The surface this binder covers is built largely from loops, with helices alongside. It offers aromatic side chains to pack against, exposed backbone for hydrogen bonds, and a scattering of glutamates and arginines. It belongs to an FCP1 homology domain-containing protein from Cytophagales.

Target sequence: MKIAFDLDGTLVRESHDFPLENQVVHEHLSNENLREGTVGIWQQLREAGHELWVYTFSYRAIDRIEDLFRKYGLTIDGAINYQIHEETLRTSQSNFAGYWKYPPMFGFDLLIDNMEEIAREGKEYRFEVLWLKENDTDWGQKVLDRVYILNL

Starting minibinder, 91 residues: NPEVKRKEIQKKALRFAIKQLKDIIKNAELTEEEVKALEKFLEELKAALKGPKIDFKEILKKYEETIKDFPPEIKDALDFAVLRHLERGLQ

This is the structural model for those sequences.
């Protein structure tokens, strides 16, 4: 599957100080930190043969996003930041009538995100969203469970 | 109740405008003057969110005044990231 992860409030702290990943390999590559459990989830999803992307409404440069994951010895297959989202939406002449992210425009099978509004639009416009609250202590298992269900 | 639902939509629109504005201030390449102007506008949005009423027409007027002298590339980014949320608050 092609799986996309949000950053702020999902894998990067925003409003809740969830525990941080401590399996740092290249500390100098980024001043930002990933959520505890990200290394383990990335390894398991890679072992299962999934593509792992970032889809963020942040203005972060793509290289900064890549370096954040490389700090932990991880790779991503690509990233969609806010600029790429906006340019793709504008040039594609999409008939998407929603307000938020549109994972199908990039071929994503699942979006992991902390925004309820995006999950609601997923139901309305028929794309898969796993809504994870910032304070969810079981988020990693929920990702694995949803990916398992969708692969049956 | 339509009036309650409209107020909820307006508050969410303002919260997302604030979120996107914070991200641009932090992550975009801006001059010190642009940062100061946007930080002033950000504080006005935060104050509006805490108030009893949100006057989106006044907010949009202040938005235009804040970015009046910004380079076109920065205006385009702010229009897509921030303005579209503020305009949702009028509807």
């Amino acid at each position: 599957m092609k799986i996309a992860f949000d950053l702020d409030g999902t894998l990067v702290r925003e409003s809740h100080d969830f525990p941080l990943e401590n399996q740092v390999v290249h500390e100098h590559l980024s001043n930002e930190n990933l959520r505890e459990g990200t290394v383990g989830i990335w390894q398991q999803l890679r072992e299962a043969g999934h593509e792992l992307w970032v889809y963020t409404f942040s203005y972060r440069a793509i290289d900064r996003i890549e370096d954040l994951f490389r700090k932990y010895g991880l790779t991503i297959d690509g990233a969609i930041n806010y600029q790429i989202h906006e340019e793709t939406l504008r040039t594609s002449q999409s008939n998407f009538a929603g307000y938020w992210k549109y994972p199908p425009m990039f071929g994503f099978d699942l979006l992991i995100d902390n925004m309820e509004e995006i999950a609601r639009e997923g139901k309305e416009y028929r794309f898969e969203v796993l809504w994870l609250k910032e304070n969810d202590t079981d988020w990693g298992q929920k990702v694995l469970d949803r990916v398992y269900i969708l692969n049956l | 109740n339509p009036e309650v639902k409209r107020k909820e939509i307006q508050k969410k629109a303002l919260r997302f405008a604030i979120k996107q504005l914070k991200d641009i201030i932090k992550n975009a390449e801006l001059t010190e003057e642009e940062v100061k102007a946007l930080e002033k506008f950000l504080e006005e949005l935060k104050a509006a969110l805490k108030g009893p009423k949100i006057d989106f027409k006044e907010i949009l007027k202040k938005y235009e005044e804040t970015i009046k002298d910004f380079p076109p590339e920065i205006k385009d980014a702010l229009d897509f990231a921030v303005l579209r949320h503020l305009e949702r608050g009028l509807q």

All the structures and binding effects described here come from computation, not measurement.

The binder uses its first and fourth helices. On helix 1, F16 lies against target W100 and M115, K12 and K19 pair with target E117 and E14, and Q20, D23 and N27 follow the target loop from F57 to R60. On helix 4, F80 and A81 meet target Y82, while R84, H85 and R88 reach target Y99. Each round edits the best design so far, called the reference, and is judged against it.

Round 1 makes D23R and A28G, and the predicted outcome for engagement of the target is a large loss. In the reference, binder D23 hydrogen-bonds to target S58 and the backbone of Y59, and binder A28, in a loop, rests on Y59. The variant cannot be placed with confidence, so its contacts are unknown. Arginine may be too long here, or repelled by target R60. Neither edit is kept.

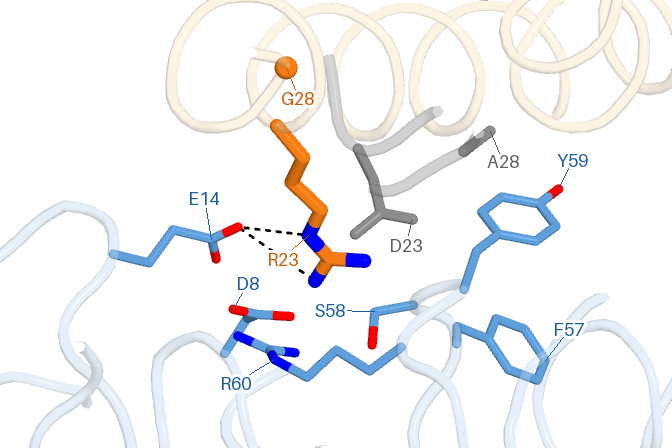
D23R and A28G near target S58, Y59 and R60, with old side chains gray, new ones orange and target residues blue. Each close-up shows one of several predicted models, with close polar atoms joined by dashes; the text goes by what most predictions agree on, which may be fewer bonds.

Round 2 pairs N27S with R88L, and the computed consequence for complex formation is a large loss. Binder N27 lies along target Y59 and R60 and hydrogen-bonds to R64, while binder R88 leans on target Y99. Shorter side chains might fail to reach these partners, but no reliable arrangement emerges to check that. The starting design stays.

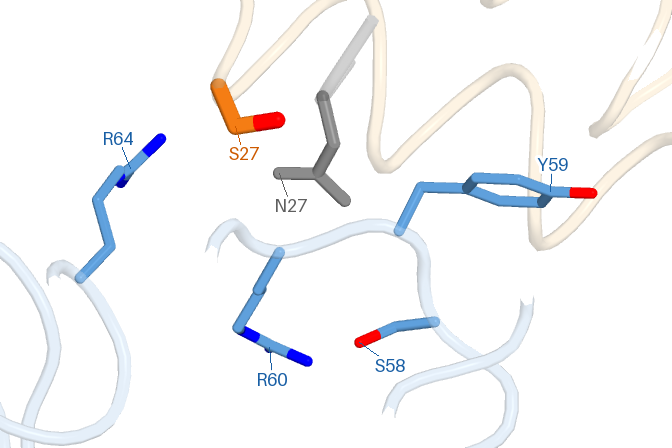
N27S beside target Y59, R60 and R64.

Round 3 combines K12Y, Q20I, F80M and A81I, and against the reference it is predicted to be far worse. The edits remove the charge that pairs with target E117 and the amide that bonds to the backbone of target F57, and they reshape the surface facing target Y82. With the variant's placement uncertain, no single edit can be blamed, and all are dropped.

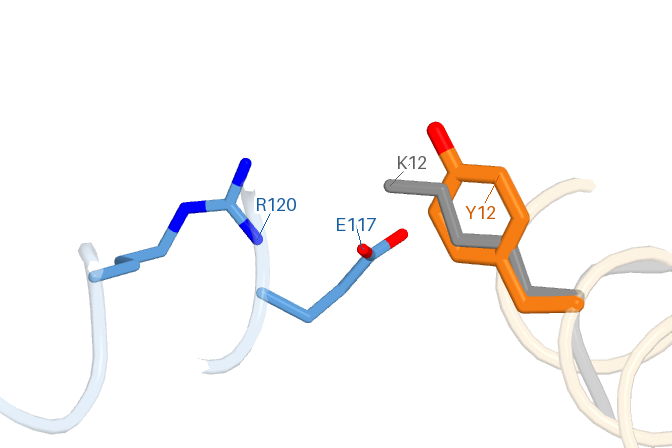
K12Y near target E117 and R120, with the variant laid onto the earlier design's pose.

Following D23S and F80H in round 4, modelled binding is greatly reduced. Binder F80 spreads across target Y82, H85 and E86, a surface that the smaller, more polar histidine may cover less well. Serine also shortens the side chain facing target S58. Again there is no trustworthy complex to inspect, and the reference stands.

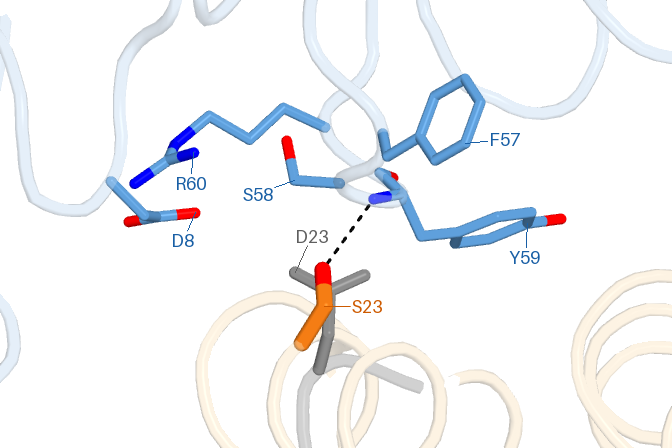
D23S among target D8, S58, Y59 and R60.

For N27F and H85Q in round 5, the model estimates a boost in binding. Binder F27 gives up the hydrogen bond to target R64 and lays its ring against Y59, R60 and R64. This plausibly helps, since tyrosine rings and the flat ends of arginines make good partners for an aromatic group. Binder Q85 still bonds to target Y99 but leaves W100, and binder R84 loses its bond to target Y82. Both edits enter the reference and share the credit.

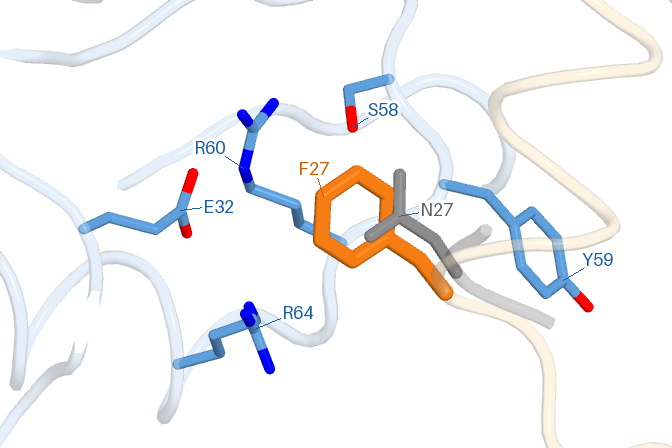
N27F with target Y59, R60 and R64.

Round 6 brings D23S, E44D, R84F and Q85N, whose expected effect is weaker binding. Binder S23 keeps the bond to the backbone of target Y59 but lets go of S58. Binder N85 bonds to target Y99 without packing against it, perhaps because asparagine is a carbon shorter. Position 44 and the new F84 make no lasting contact, and binder F80 stops packing against target Y82. The edits are discarded.

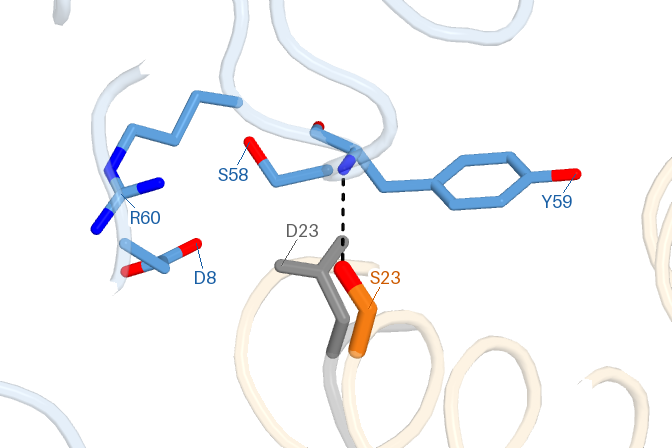
D23S next to target D8, S58 and Y59.

Round 7 makes R15K and A81G, and the predicted outcome for engagement is a large improvement. Neither new residue holds a steady contact, and glycine removes the methyl group that touches target Y82. The gains appear elsewhere: binder D23 forms a salt bridge with target R60, and binder K19 and F27 pack against target E14 and E32, respectively. Less bulk might let the helices settle differently, but the contacts do not clearly explain so large a change. Both edits are carried forward.

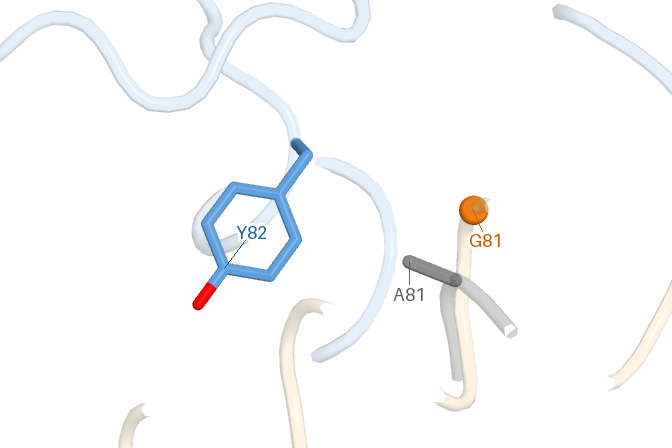
A81G opposite target Y82.

Round 8 introduces D23E and R88V, with a large computed loss in complex formation. In the reference, binder D23 engages target S58, Y59 and R60, and binder R88 pairs with target E117. Glutamate preserves the charge but may overshoot the loop, while valine cannot form a salt bridge. These remain guesses because the variant finds no convincing placement, and it is set aside.

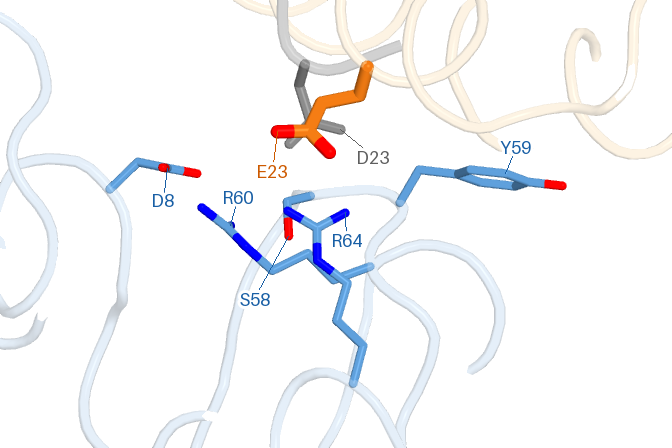
D23E near target S58, Y59 and R60.

Round 9 combines Q20L, D23S, A77I and F80R, and is predicted to be better than the reference. Binder L20 trades a hydrogen bond for packing among target F57, Y59 and Y82, an aromatic cluster suited to leucine. Binder S23 keeps the bond to the backbone of target Y59; it loses the bridge to R60 but also removes a negative charge near D8. Binder I77 stays on target Y59, and R80 forms salt bridges with target E86 and E87, despite the nearby positive R90.

The binder shifts, bringing its K5 and K12 into salt bridges with target E124 and E121. All four edits are kept. Notice that D23S also appears in two losing combinations: a group's outcome is no verdict on each member.

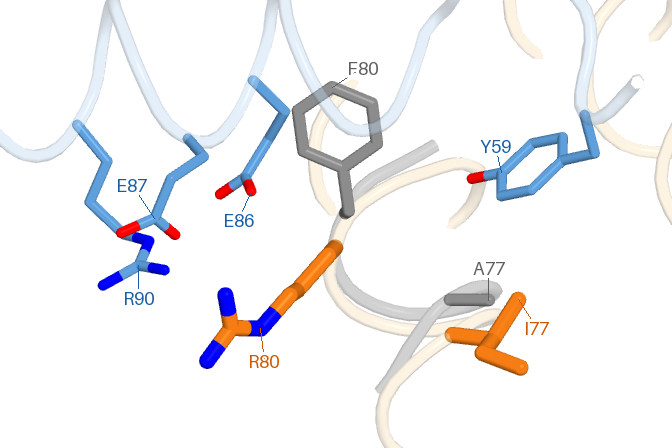
F80R and A77I with target Y59, E86, E87 and R90, the old binder laid onto the new pose.

Following L20Q, F41L, E64Q and Q85N in round 10, predicted binding is sharply reduced. Binder Q20 regains its bond to the backbone of target F57 but packs only against Y59, which supports the inference that nonpolar packing is worth more here. Binder N85 merely rests on target W100, whereas Q85 in the reference bonds to both Y82 and W100. Positions 41 and 64 have no steady target partner. Nothing is retained.

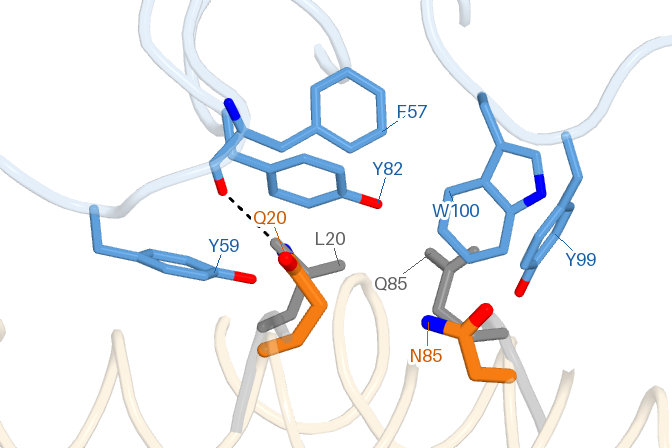
L20Q and Q85N among target F57, Y59, Y82 and W100.

For K12Y, K15N, F16I and F27D in round 11, the model estimates greatly diminished binding. Replacing the lysines removes salt bridges to target E121 and E117, and binder I16 falls short of target I118. Binder D27 gains a salt bridge with target R64 but no longer packs against E32. The new pairing apparently cannot offset the combined losses, which include the hydrogen bonds of binder Q85. The reference is unchanged.

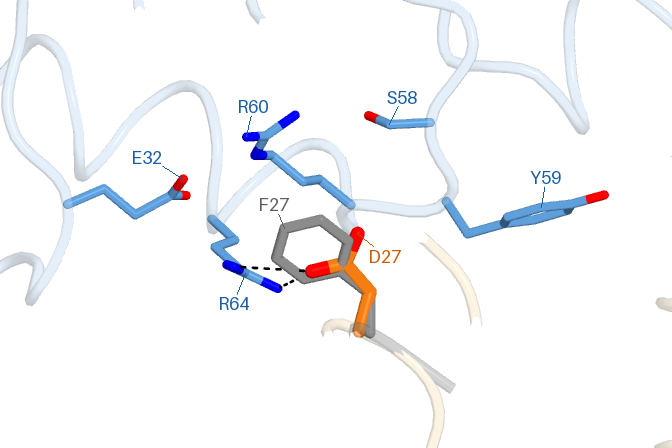
F27D beside target E32, Y59, R60 and R64.

Round 12 brings F16Q, K19L, Q85S and R88L, and binding is expected to be about the same. Binder Q16 keeps target W100 and bonds to the backbone of Y99, but abandons F57, M115 and I118. Binder L19 loses the bridge to target E14 and covers F57 and W100, possibly replacing some of the missing ring's packing. Binder S85 loses contact, and L88 rests on target Y99. A different set of contacts can thus fare similarly, though the reference stays.

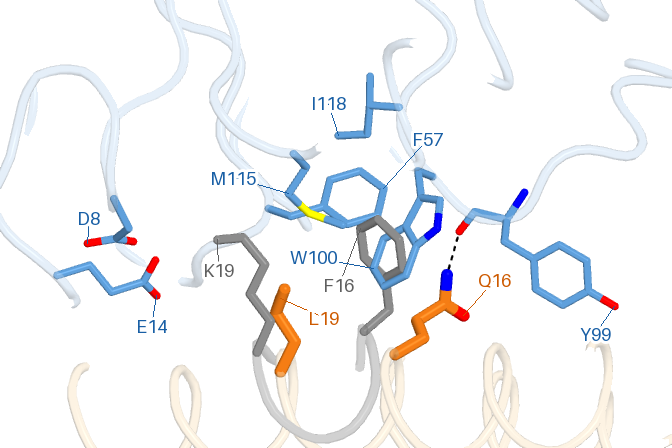
F16Q and K19L with target E14, F57, Y99 and W100.

Round 13 makes F16Y and R88V, and the predicted outcome for engagement is a loss. Binder Y16 retains target W100 and M115 but loses F57 and I118, suggesting that the added hydroxyl disturbs the ring's fit. Binder V88 keeps neither arginine's bonds to the backbone of target A97 and Y99 nor its packing against W100. Either edit could be responsible, and both are dropped.

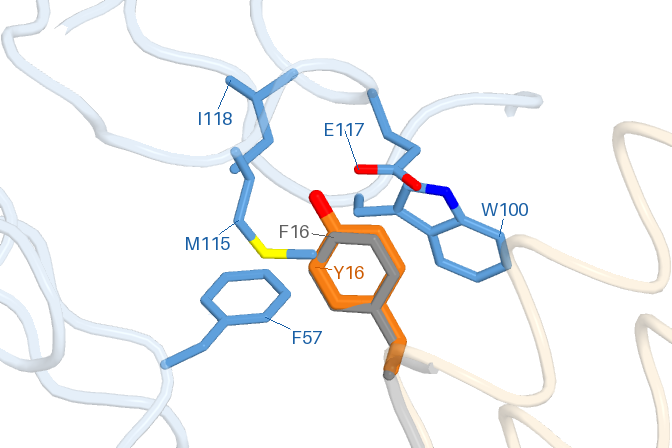
F16Y among target F57, W100, M115 and I118.

Round 14 introduces K12E, L20F, F27Y and R88Y, and the computed consequence for complex formation is a large loss. Binder E12 exchanges the bridge to target E121 for one to R120, but sits near the like-charged E117. Binder F20 keeps leucine's partners, Y27 adds hydrogen bonds to target E32 and R60, and Y88 forfeits the backbone bonds. Charge repulsion and weaker anchoring may outweigh the additions. The reference holds.

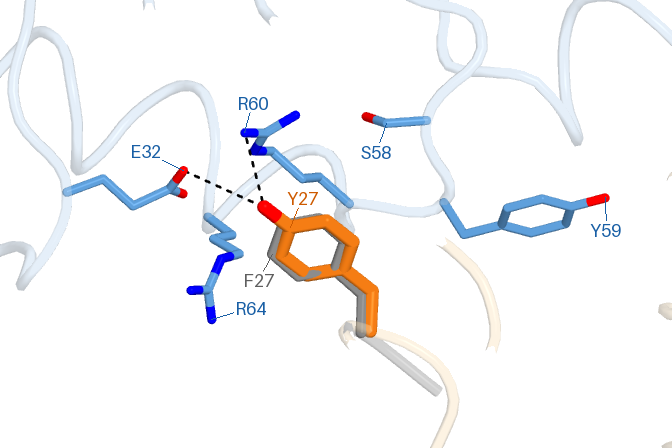
F27Y near target E32, Y59, R60 and R64.

Round 15 combines L20K, K22V, F27T and R88Y, and is predicted to be far worse than the reference. Lysine puts a charge where leucine meets the target's aromatic cluster, valine cannot pair with target E14, and threonine lacks the ring that covers target Y59 and R60. Arginine's backbone bonds at position 88 are also at stake. No dependable complex is found to distinguish these causes, and the edits are rejected.

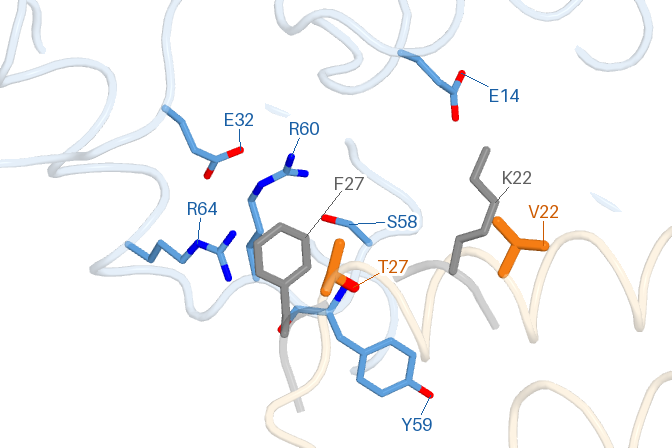
F27T and K22V with target E14, Y59, R60 and R64.

Following I9F and K57D in round 16, modelled binding is essentially unaltered. Binder I9 only grazes target W100, whereas F9 lies against both G98 and W100. Binder position 57, on helix 3, makes no steady contact either way, and binder K22 loses its bridge to target E14. The extra packing brings no evident net benefit, and neither edit is adopted.

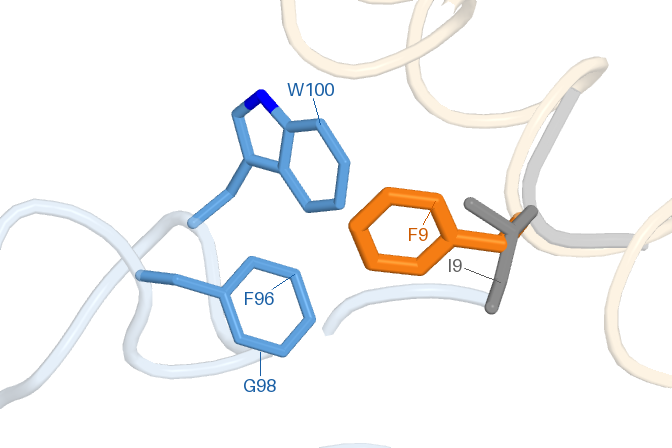
I9F beside target F96, G98 and W100.

For A13G, K22E, R84H and R88Q in round 17, the model estimates diminished binding. Binder A13 and R84 have only marginal contacts to lose, but the other edits remove the bridge to target E14 and the bonds to the backbone of A97 and Y99. The binder also shifts, breaking its bridges to target E121 and E124. Lost polar anchoring is a plausible cause, and the reference remains.

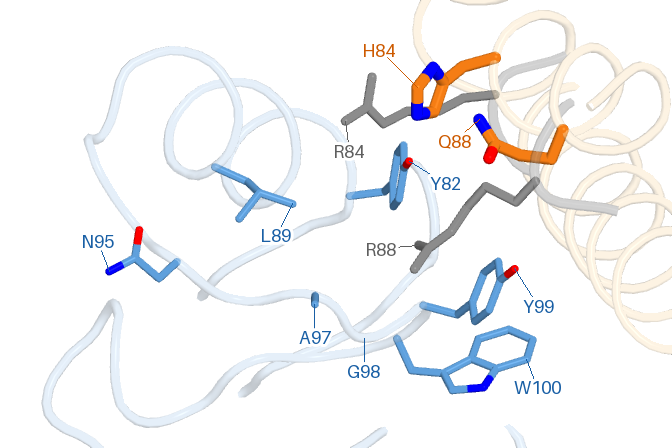
R88Q and R84H near target Y82, A97, Y99 and W100.

The best design overall is the one from round 9, predicted to bind far better than the start. It carries R15K, Q20L, D23S, N27F, A77I, F80R, A81G and H85Q.

Final sequence: NPEVKRKEIQKKALKFAIKLLKSIIKFAELTEEEVKALEKFLEELKAALKGPKIDFKEILKKYEETIKDFPPEIKDILDRGVLRQLERGLQ

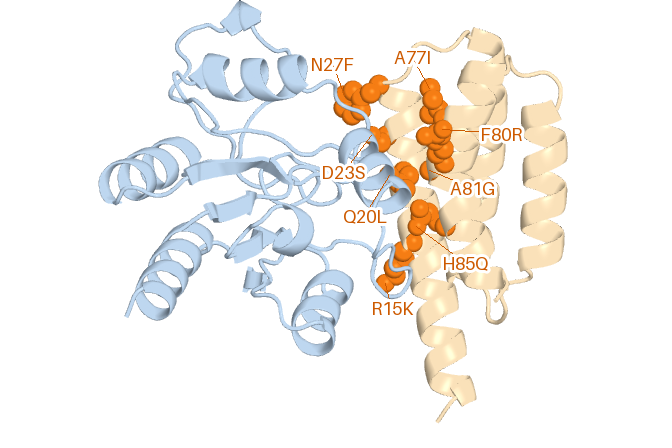
The whole final complex, with the target pale blue, the binder pale orange and side chains that differ from the start as orange spheres.

Because every round changes several residues, the preferences at single positions are inferences. The predictions favor a nonpolar stripe along binder helix 1: phenylalanine at 16 against target F57, W100, M115 and I118, leucine at 20 among target F57, Y59 and Y82, and phenylalanine at 27 over target Y59, R60 and R64. Binder position 23 suits a short hydrogen-bonding side chain, serine or aspartate, and position 81 suits a very small residue.

Around this core, the predictions favor complementary charges: binder lysines at 5, 12 and 15 facing target E124, E121 and E117, lysines at 19 and 22 facing target E14, glutamate at 8 facing target R120, and arginine at 80 facing target E86 and E87. Binder Q85 and R88 supply hydrogen bonds to target Y82 and the loop from A97 to W100, although one combination replaces both, along with F16 and K19, at little predicted cost.

The choices to avoid are those seen only in losing designs, notably long side chains at binder position 23, a charge at 20, small polar residues at 27, asparagine at 85, and loss of the positive charge at 12 or 22.